# Filling a greasy strand patch on an acetyltransferase

The target is an acetyltransferase from the Terrabacteria group, and the sequence shown may be only one domain of it. The site poses a mixed chemical problem. Its strands present an apolar surface, with F27, F31, L40 and F43 prominent, but charged and polar groups surround it: E25, E35, R80, R84 and N45. A binder has to cover the greasy part without leaving the polar part badly matched. The starting design, a small helical protein, faces this site with its first two helices and the loop between them.

Everything here, structures and outcomes alike, is computed; nothing has been measured at the bench.

Target: MAAVEAECFPAAEAASESDLRARFEVFSEHFWVLEADGQLVAFINGLATDSPVIFDDLYENPQAHTRHGAYQTVFGINTRPAYRGRGYASILIEHLIKQARSQQRSGVILTCKKELIPFYQKLGFELDGVSESTHGGAVWHDMTLHL

Starting design: SEDDFLEKFVRELAIIFRQNIMDPDDDDFDEKFEFIKNLLDIIKESGGDKKKLKRRMEEMMKQLEEKAKKGDPVAAANLNFLRMLFSLFFGSSQ

A model of the two together, with the target as the first chain:
């Protein structure tokens, strides 16, 4: 019982040994892709913007992306159902954060449901407040990671 | 350059899919996920070669047309998106 704590990995390293063979690919700053077991298992979609908040025009405006924008957005983290619960979402967003930092962006911005606020806070995101978006009849919360 | 073309292409792809936010609880999640995967694979395999990308997209559209004829509504929606993207970069797609 007591020895189990000495063998536990950090949350970011909770994935199976097969996850050590995972590969990242980034498609022109719009898709962050994680491959495992020879297949795409998760991806993030986003864009770069000079806006410090996500608002409705970002979803519809074809001119919204600015390559050197101060903020990296995260519109969603999508994981294959068979690969959920393995820490892939954490690995993928941590890689996106690392890239945004290396690109000297000012921050990463997203919206999420209330249940996910603690998850993003562990990654250093700060809660900005209730979003104006009511998509799906849910209450969304704006969050920012300052870089 | 080929990098500039690829950047613009991926940007337009991302804009189109930004309006079709995937819900992990939807019955069609796996089919939508597979569509994005296949298109990203084609982009990667093409390596910026516009003629190869065009040919691979035409092949993908043909496969989606066959599924849509069988009444697959997700394939029909994906086909519509792919045709719009194709038209932006290669002209008429019909």
């Amino acid at each position: 019982m007591a020895a189990v704590e000495a063998e536990c990995f950090p949350a970011a390293e909770a994935a199976s040994e097969s996850d050590l063979r995972a590969r990242f690919e980034v498609f022109s700053e719009h898709f962050w892709v994680l491959e495992a077991d020879g297949q795409l298992v998760a991806f993030i979609n986003g864009l770069a913007t000079d806006s410090p908040v996500i608002f409705d025009d970002l979803y519809e405006n074809p001119q919204a992306h600015t390559r050197h924008g101060a903020y990296q957005t995260v519109f969603g983290i999508n994981t294959r159902p068979a690969y959920r619960g393995r820490g892939y979402a954490s690995i993928l967003i941590e890689h996106l954060i690392k890239q945004a930092r290396s690109q000297q962006r000012s921050g990463v911005i997203l919206t999420c449901k209330k249940e996910l606020i603690p998850f993003y806070q562990k990654l250093g995101f700060e809660l900005d407040g209730v979003s104006e978006s009511t998509h799906g009849g849910a209450v969304w919360h704006d969050m920012t990671l300052h870089l | 350059s080929e990098d500039d073309f690829l950047e613009k292409f991926v940007r337009e792809l991302a804009i189109i899919f930004r309006q079709n936010i995937m819900d992990p609880d939807d019955d069609d999640f796996d089919e939508k996920f597979e569509f994005i995967k296949n298109l990203l694979d084609i982009i990667k395999e093409s390596g910026g070669d516009k003629k190869k990308l065009k040919r691979r997209m035409e092949e993908m559209m043909k496969q989606l047309e066959e599924k849509a004829k069988k009444g697959d509504p997700v394939a029909a929606a994906n086909l519509n998106f792919l045709r719009m993207l194709f038209s932006l970069f290669f002209g008429s797609s019909q």

The starting design is the first reference. Each trial edits the current reference, and a variant replaces it only when it is predicted to do better.

## 1. Trial 1: K44H

Q: Is K44H, on the binder's helix 2, tolerated without loss of predicted affinity?

A: Yes, tolerated, with predicted affinity about unchanged; the reference stays as it is. K44 touches target E25 and F27 and forms a salt bridge with E25, though target R23, another positive charge, is close by. H44 keeps only the F27 contact. Histidine is both polar and aromatic, which may let it suit this mixed spot about as well as lysine.

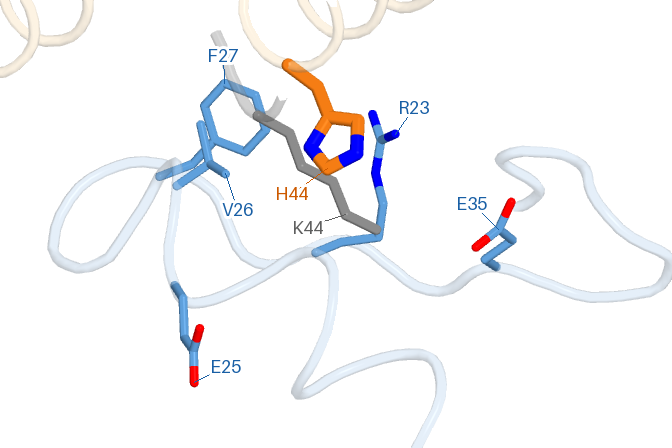
Close-up of K44H near target residues R23, E25, V26, F27 and E35, with the old side chain gray, the new one orange and the target blue. Each close-up shows one of several predicted models, with close polar atoms joined by dashes; the text follows the consensus of the predictions, so the two can differ.

## 2. Trial 2: K37A

Q: Does K37A, also on helix 2, make this design a weaker predicted binder of the target?

A: No, a much stronger one by prediction, and K37A becomes the new reference. Both the lysine and the alanine touch target L40. A small apolar side chain probably suits a leucine better than a charged one does. That alone hardly accounts for so large a gain. Elsewhere, binder F17 now reaches target F31 and the R18 side chain hydrogen-bonds to target N45, while K44 loses its salt bridge with E25.

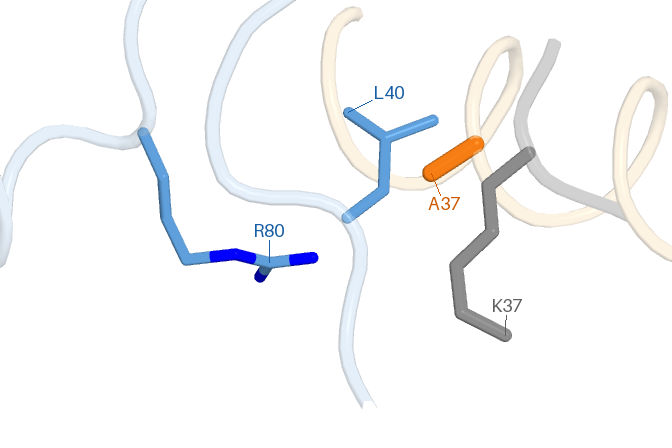
Close-up of K37A, with target residues L40 and R80.

## 3. Trial 3: R11Q/R18A

Q: Is predicted binding preserved, improved or reduced following R11Q/R18A, two edits on helix 1?

A: Reduced, according to the model, so the reference is kept. R11 rests on target H30; Q11 keeps that contact, adds H65 and hydrogen-bonds through its side chain to the backbone of P62. R18 touches target N45, Y59 and F75, and its side chain hydrogen-bonds to N45 and to the backbone of L58. A18 keeps only Y59 and F75. Alanine cannot make those side-chain hydrogen bonds, which may explain the drop, but the trial does not separate the two edits.

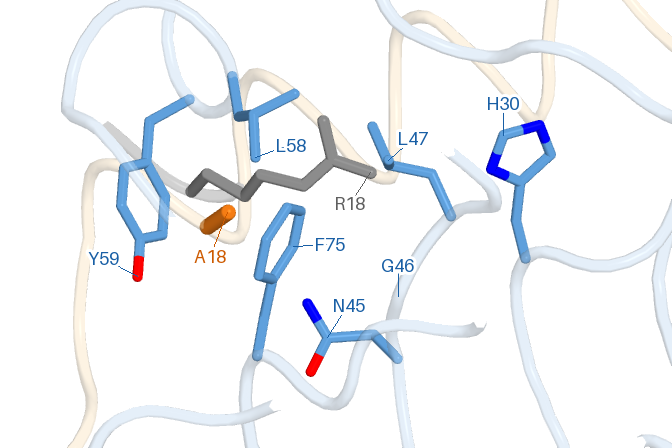
Close-up of R18A, with target residues H30, N45, G46, L47, L58, Y59 and F75.

## 4. Trial 4: K44F

Q: Does the K44F variant, altered on helix 2, hold on to the target more tightly in the model?

A: Seemingly not; its predicted grip loosens, and the reference does not change. In this reference K44 touches target F27 and pairs with E35. F44 gives up that salt bridge and instead meets R23, V26, F27 and V33. It has more contacts, yet a worse prediction. A fully apolar ring may sit poorly among the charges of R23, E25 and E35, where the more polar histidine of K44H cost little.

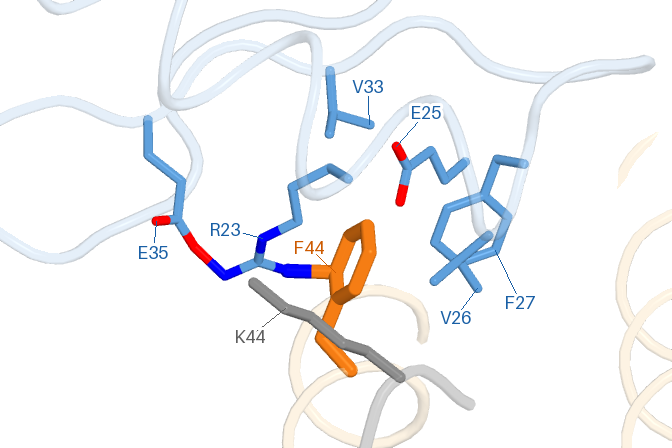
Close-up of K44F, with target residues R23, E25, V26, F27, V33 and E35.

## 5. Trial 5: F29V

Q: Is F29V, near the start of helix 2, tolerated without loss of predicted affinity?

A: No, some affinity is lost by prediction, and the variant is set aside. F29 lies against target P81 and R84, whereas V29 only grazes R84. Valine is smaller and probably leaves part of this surface uncovered. A regained salt bridge between binder K44 and target E25 does not make up for it.

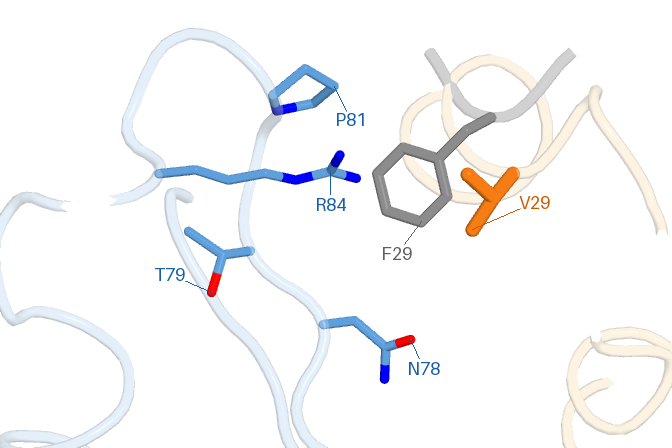
Close-up of F29V, with target residues N78, T79, P81 and R84.

## 6. Trial 6: L6A/F29Q

Q: Does L6A/F29Q, one edit on each of the two helices, make this design a weaker predicted binder?

A: Yes, much weaker by prediction, so the reference holds. L6 has only a marginal contact with target S28, while F29 covers P81 and R84. For the variant, the model finds no placement on the target that can be trusted, so there are no new contacts to interpret. Swapping an apolar ring for a polar side chain at position 29 is a plausible cause, but L6A is not ruled out.

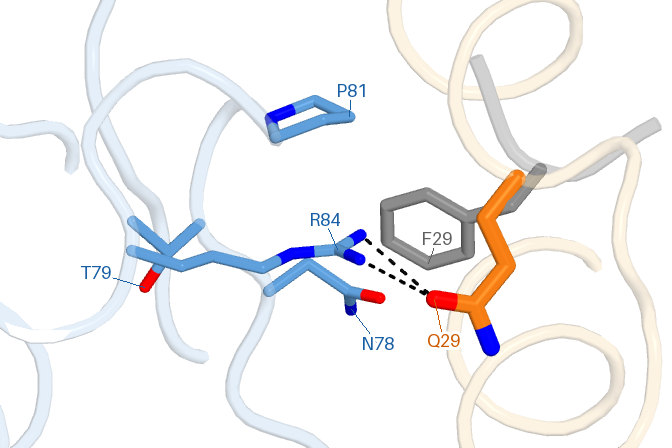
Close-up of F29Q, with target residues N78, T79, P81 and R84.

## 7. Trial 7: E7D/E12Q

Q: Is predicted binding preserved, improved or reduced following E7D/E12Q, both on helix 1?

A: Reduced, the model suggests, and the reference carries on. The edited positions show almost no change: residue 7 lightly touches target S28 and residue 12 lightly touches P62, before and after. The one recorded loss is the hydrogen bond from the R18 side chain to target N45. These contacts give no firm explanation, and the two edits cannot be told apart.

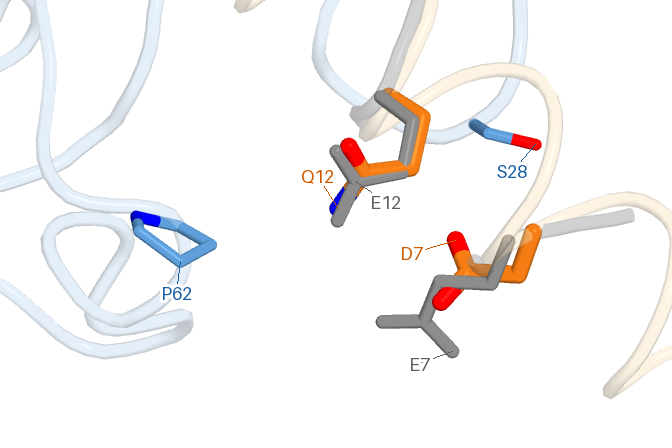
Close-up of E7D/E12Q, with target residues S28 and P62.

## 8. Trial 8: L6M/F29M

Q: Does the L6M/F29M variant, edited on both helices, hold on to the target more tightly in the model?

A: Seemingly not; the predicted grip loosens, and the reference is retained. M6 brushes target S28 just as L6 does. At position 29, the phenylalanine's contacts with P81 and R84 give way to a faint one with N78. Methionine is apolar but lacks an aromatic ring, which may be what this spot misses, although L6M came along with it.

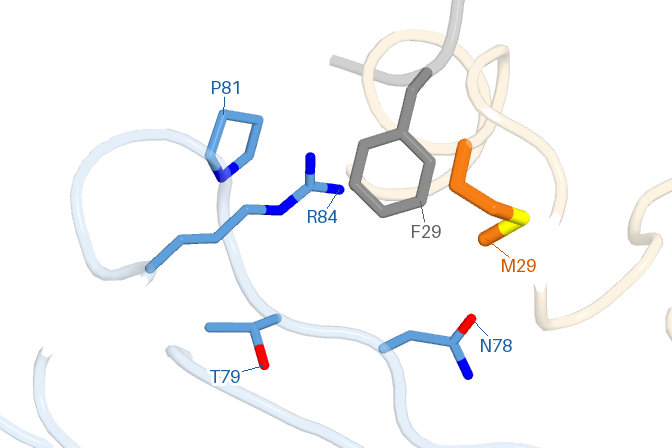
Close-up of F29M, with target residues N78, T79, P81 and R84.

## 9. Trial 9: I21M/I36M

Q: Is I21M/I36M, one edit in the loop and one on helix 2, tolerated without loss of predicted affinity?

A: Yes, and predicted affinity even improves; this variant becomes the reference. I21 only skims target H135 and G136, while M21 settles against Y59 and F75. I36 touches F43, and M36 reaches F31 as well. Methionine's longer apolar side chain may cover more of the target's aromatic surface. Both positions gain contacts, so the credit cannot be divided.

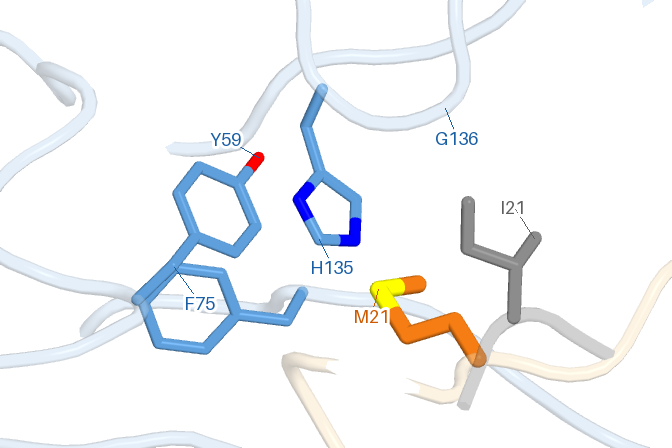
Close-up of I21M, with target residues Y59, F75, H135 and G136.

## 10. Trial 10: A14M/M36E

Q: Does A14M/M36E, an edit on each helix, make this design a weaker predicted binder?

A: Yes, far weaker by prediction, and the reference remains. A14 lies against target H30 and F31, and M36 against F31 and F43. The variant yields no dependable pose, so its own contacts are unknown. A negative charge facing two phenylalanines is a likely problem, but the added bulk at position 14 could matter too.

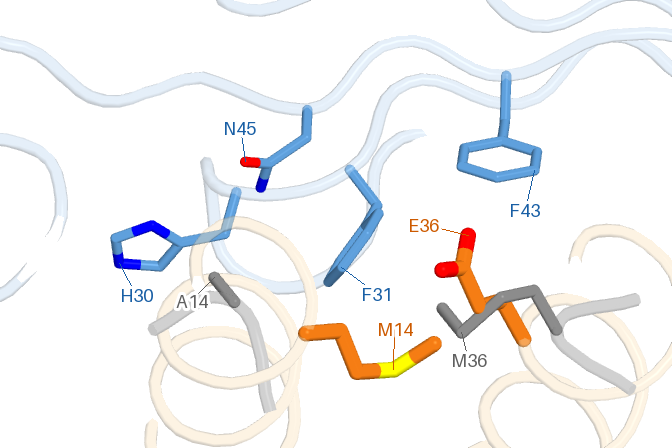
Close-up of A14M/M36E, laid onto the earlier design's pose, with target residues H30, F31, F43 and N45.

## 11. Trial 11: D30E/L40F

Q: Is predicted binding preserved, improved or reduced following D30E/L40F, both on helix 2?

A: Improved, by prediction, and this variant takes over as the reference. E30 keeps the contact D30 had with target P81. Binder L40 touches target F27, F31 and L40; F40 touches those three plus V33 and F43. A larger aromatic side chain probably fills this apolar patch better. That points towards L40F, but D30E was not tried separately.

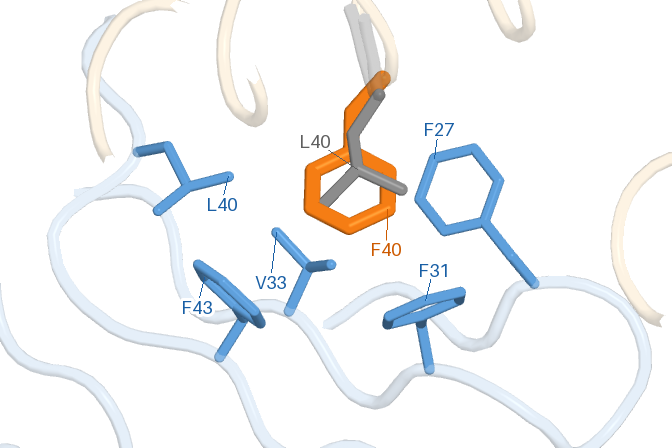
Close-up of L40F, with target residues F27, F31, V33, L40 and F43.

## 12. Trial 12: F33I

Q: Does the F33I variant, altered on helix 2, hold on to the target more tightly in the model?

A: Seemingly not; its predicted grip loosens greatly, and the reference stands. F33 spans target L40, V41, A42, F43, N78, T79 and R80, while I33 keeps only F43, N78 and R80. Isoleucine is still apolar, so the smaller size and the missing ring are the likelier causes. A new salt bridge between binder E30 and target R80 does not compensate. This edit was made alone, so the drop belongs to it.

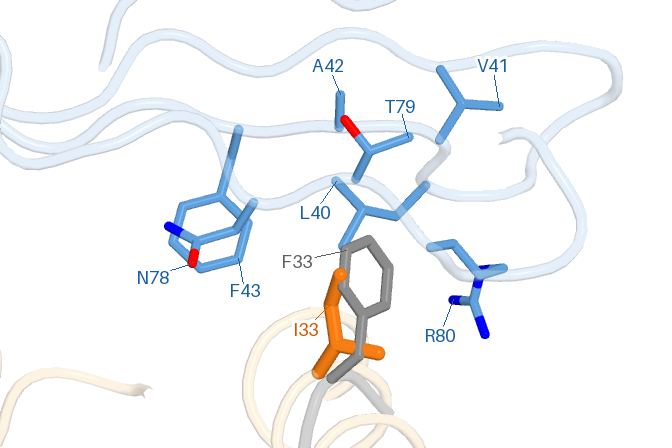
Close-up of F33I, with target residues L40, V41, A42, F43, N78, T79 and R80.

## 13. Trial 13: E7Q/F17I

Q: Is E7Q/F17I, a pair on helix 1, tolerated without loss of predicted affinity?

A: No, much affinity is lost by prediction, and the reference is unchanged. E7 touches target S28 and forms a salt bridge with R67; Q7 has no lasting contact. F17 meets F31, F43 and N45, while I17 keeps only F31. Glutamine has no charge to pair with R67, and isoleucine is smaller than phenylalanine. Either loss could contribute.

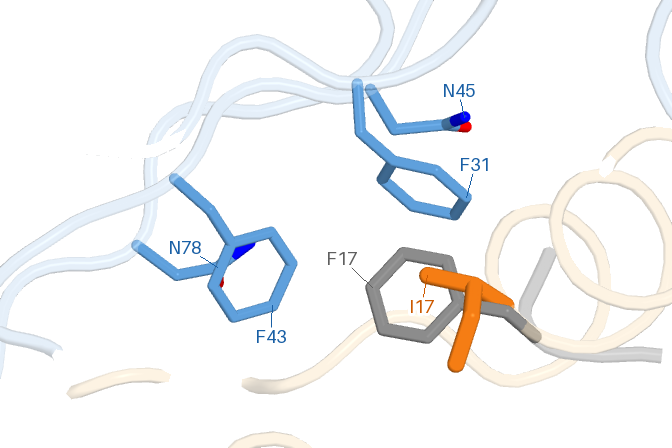
Close-up of F17I, with target residues F31, F43, N45 and N78.

## 14. Trial 14: R11A/E30F

Q: Does R11A/E30F, one edit on each helix, make this design a weaker predicted binder?

A: Yes, far weaker by prediction, so the reference is not replaced. R11 rests on target H30 and E30 on P81. The model cannot place the variant reliably, and the contacts that existed before do not show why the fall is so steep or which edit drives it.

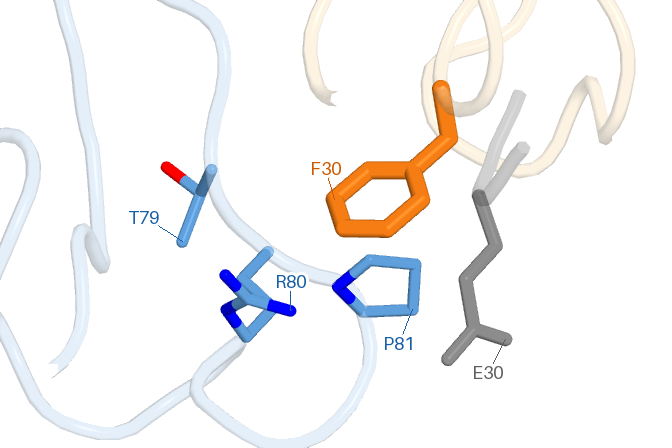
Close-up of E30F, laid onto the earlier design's pose, with target residues T79, R80 and P81.

## 15. Trial 15: R18M/A37P

Q: Is predicted binding preserved, improved or reduced following R18M/A37P, again one edit on each helix?

A: Reduced, and strongly, in the model's estimate; the reference stays put. The R18 side chain hydrogen-bonds to target N45 and to the backbone of Y59, and A37 touches target L40. No credible pose emerges for the variant. Proline tends to disrupt helices, and methionine lacks arginine's charge and hydrogen bonding, so either edit could be responsible.

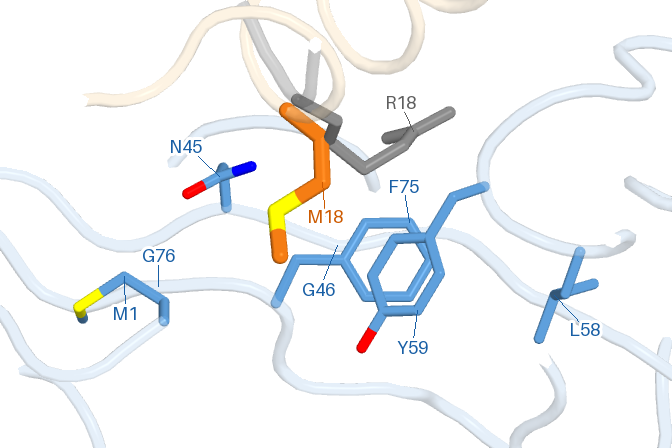
Close-up of R18M, with target residues M1, N45, G46, L58, Y59, F75 and G76.

## 16. Trial 16: E12R/R18K

Q: Does the E12R/R18K variant, edited twice on helix 1, hold on to the target more tightly in the model?

A: Seemingly not; its predicted grip loosens greatly, and the reference is kept. Residue 12 barely meets target P62 either way. K18 still touches Y59 and F75 but loses N45 and all of R18's hydrogen bonds. Lysine keeps the positive charge, so charge alone may not be enough here, though E12R may also play a part.

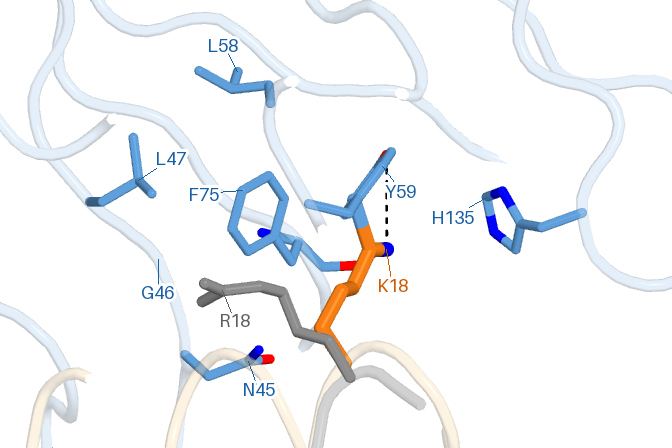
Close-up of R18K, with target residues N45, G46, L47, L58, Y59, F75 and H135.

## The best design

The best design overall is the D30E/L40F variant from trial 11, which also carries K37A, I21M and I36M. It is predicted to bind far better than the starting design.

Final design: SEDDFLEKFVRELAIIFRQNMMDPDDDDFEEKFEFMANLFDIIKESGGDKKKLKRRMEEMMKQLEEKAKKGDPVAAANLNFLRMLFSLFFGSSQ

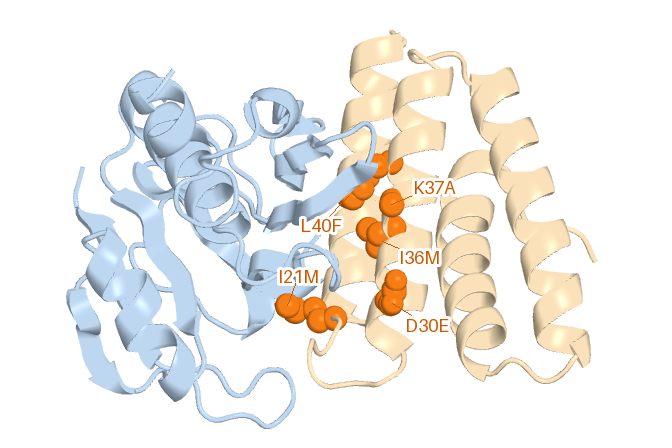
The whole final complex, with the target pale blue, the binder pale orange and the side chains that differ from the start shown as orange spheres.

## What this target wants from a binder

The predictions favor large apolar side chains, often aromatic, over the target's strand patch. The clearest case is binder position 33, where phenylalanine spans L40 to F43 and reaches N78 to R80; isoleucine alone costs a great deal. Position 29 also favors phenylalanine, against P81 and R84: valine alone is worse, and glutamine and methionine did worse in pairs. Phenylalanine at 17 and 40 and methionine at 36 fit the same pattern, but the evidence comes from paired edits.

Size has its limits. Position 37, facing target L40, favors small alanine over lysine, by a wide margin. Alanine at 14 may be worth keeping too, though its only replacement was tested alongside another edit.

At the polar edge, the predictions favor arginine at 18, where it bonds with N45 and the backbone near Y59. Alanine, methionine and lysine all did worse there, each time with a second edit. Position 44, between F27 and the acids E25 and E35, accepts lysine or histidine but not phenylalanine. Glutamate at 7 can pair with R67, and its two replacements both came in weaker pairs.

The predictions advise against shrinking the phenylalanines at 29 and 33, and against a fully apolar ring at 44. With less certainty, they also caution against a negative charge at 36 and proline at 37.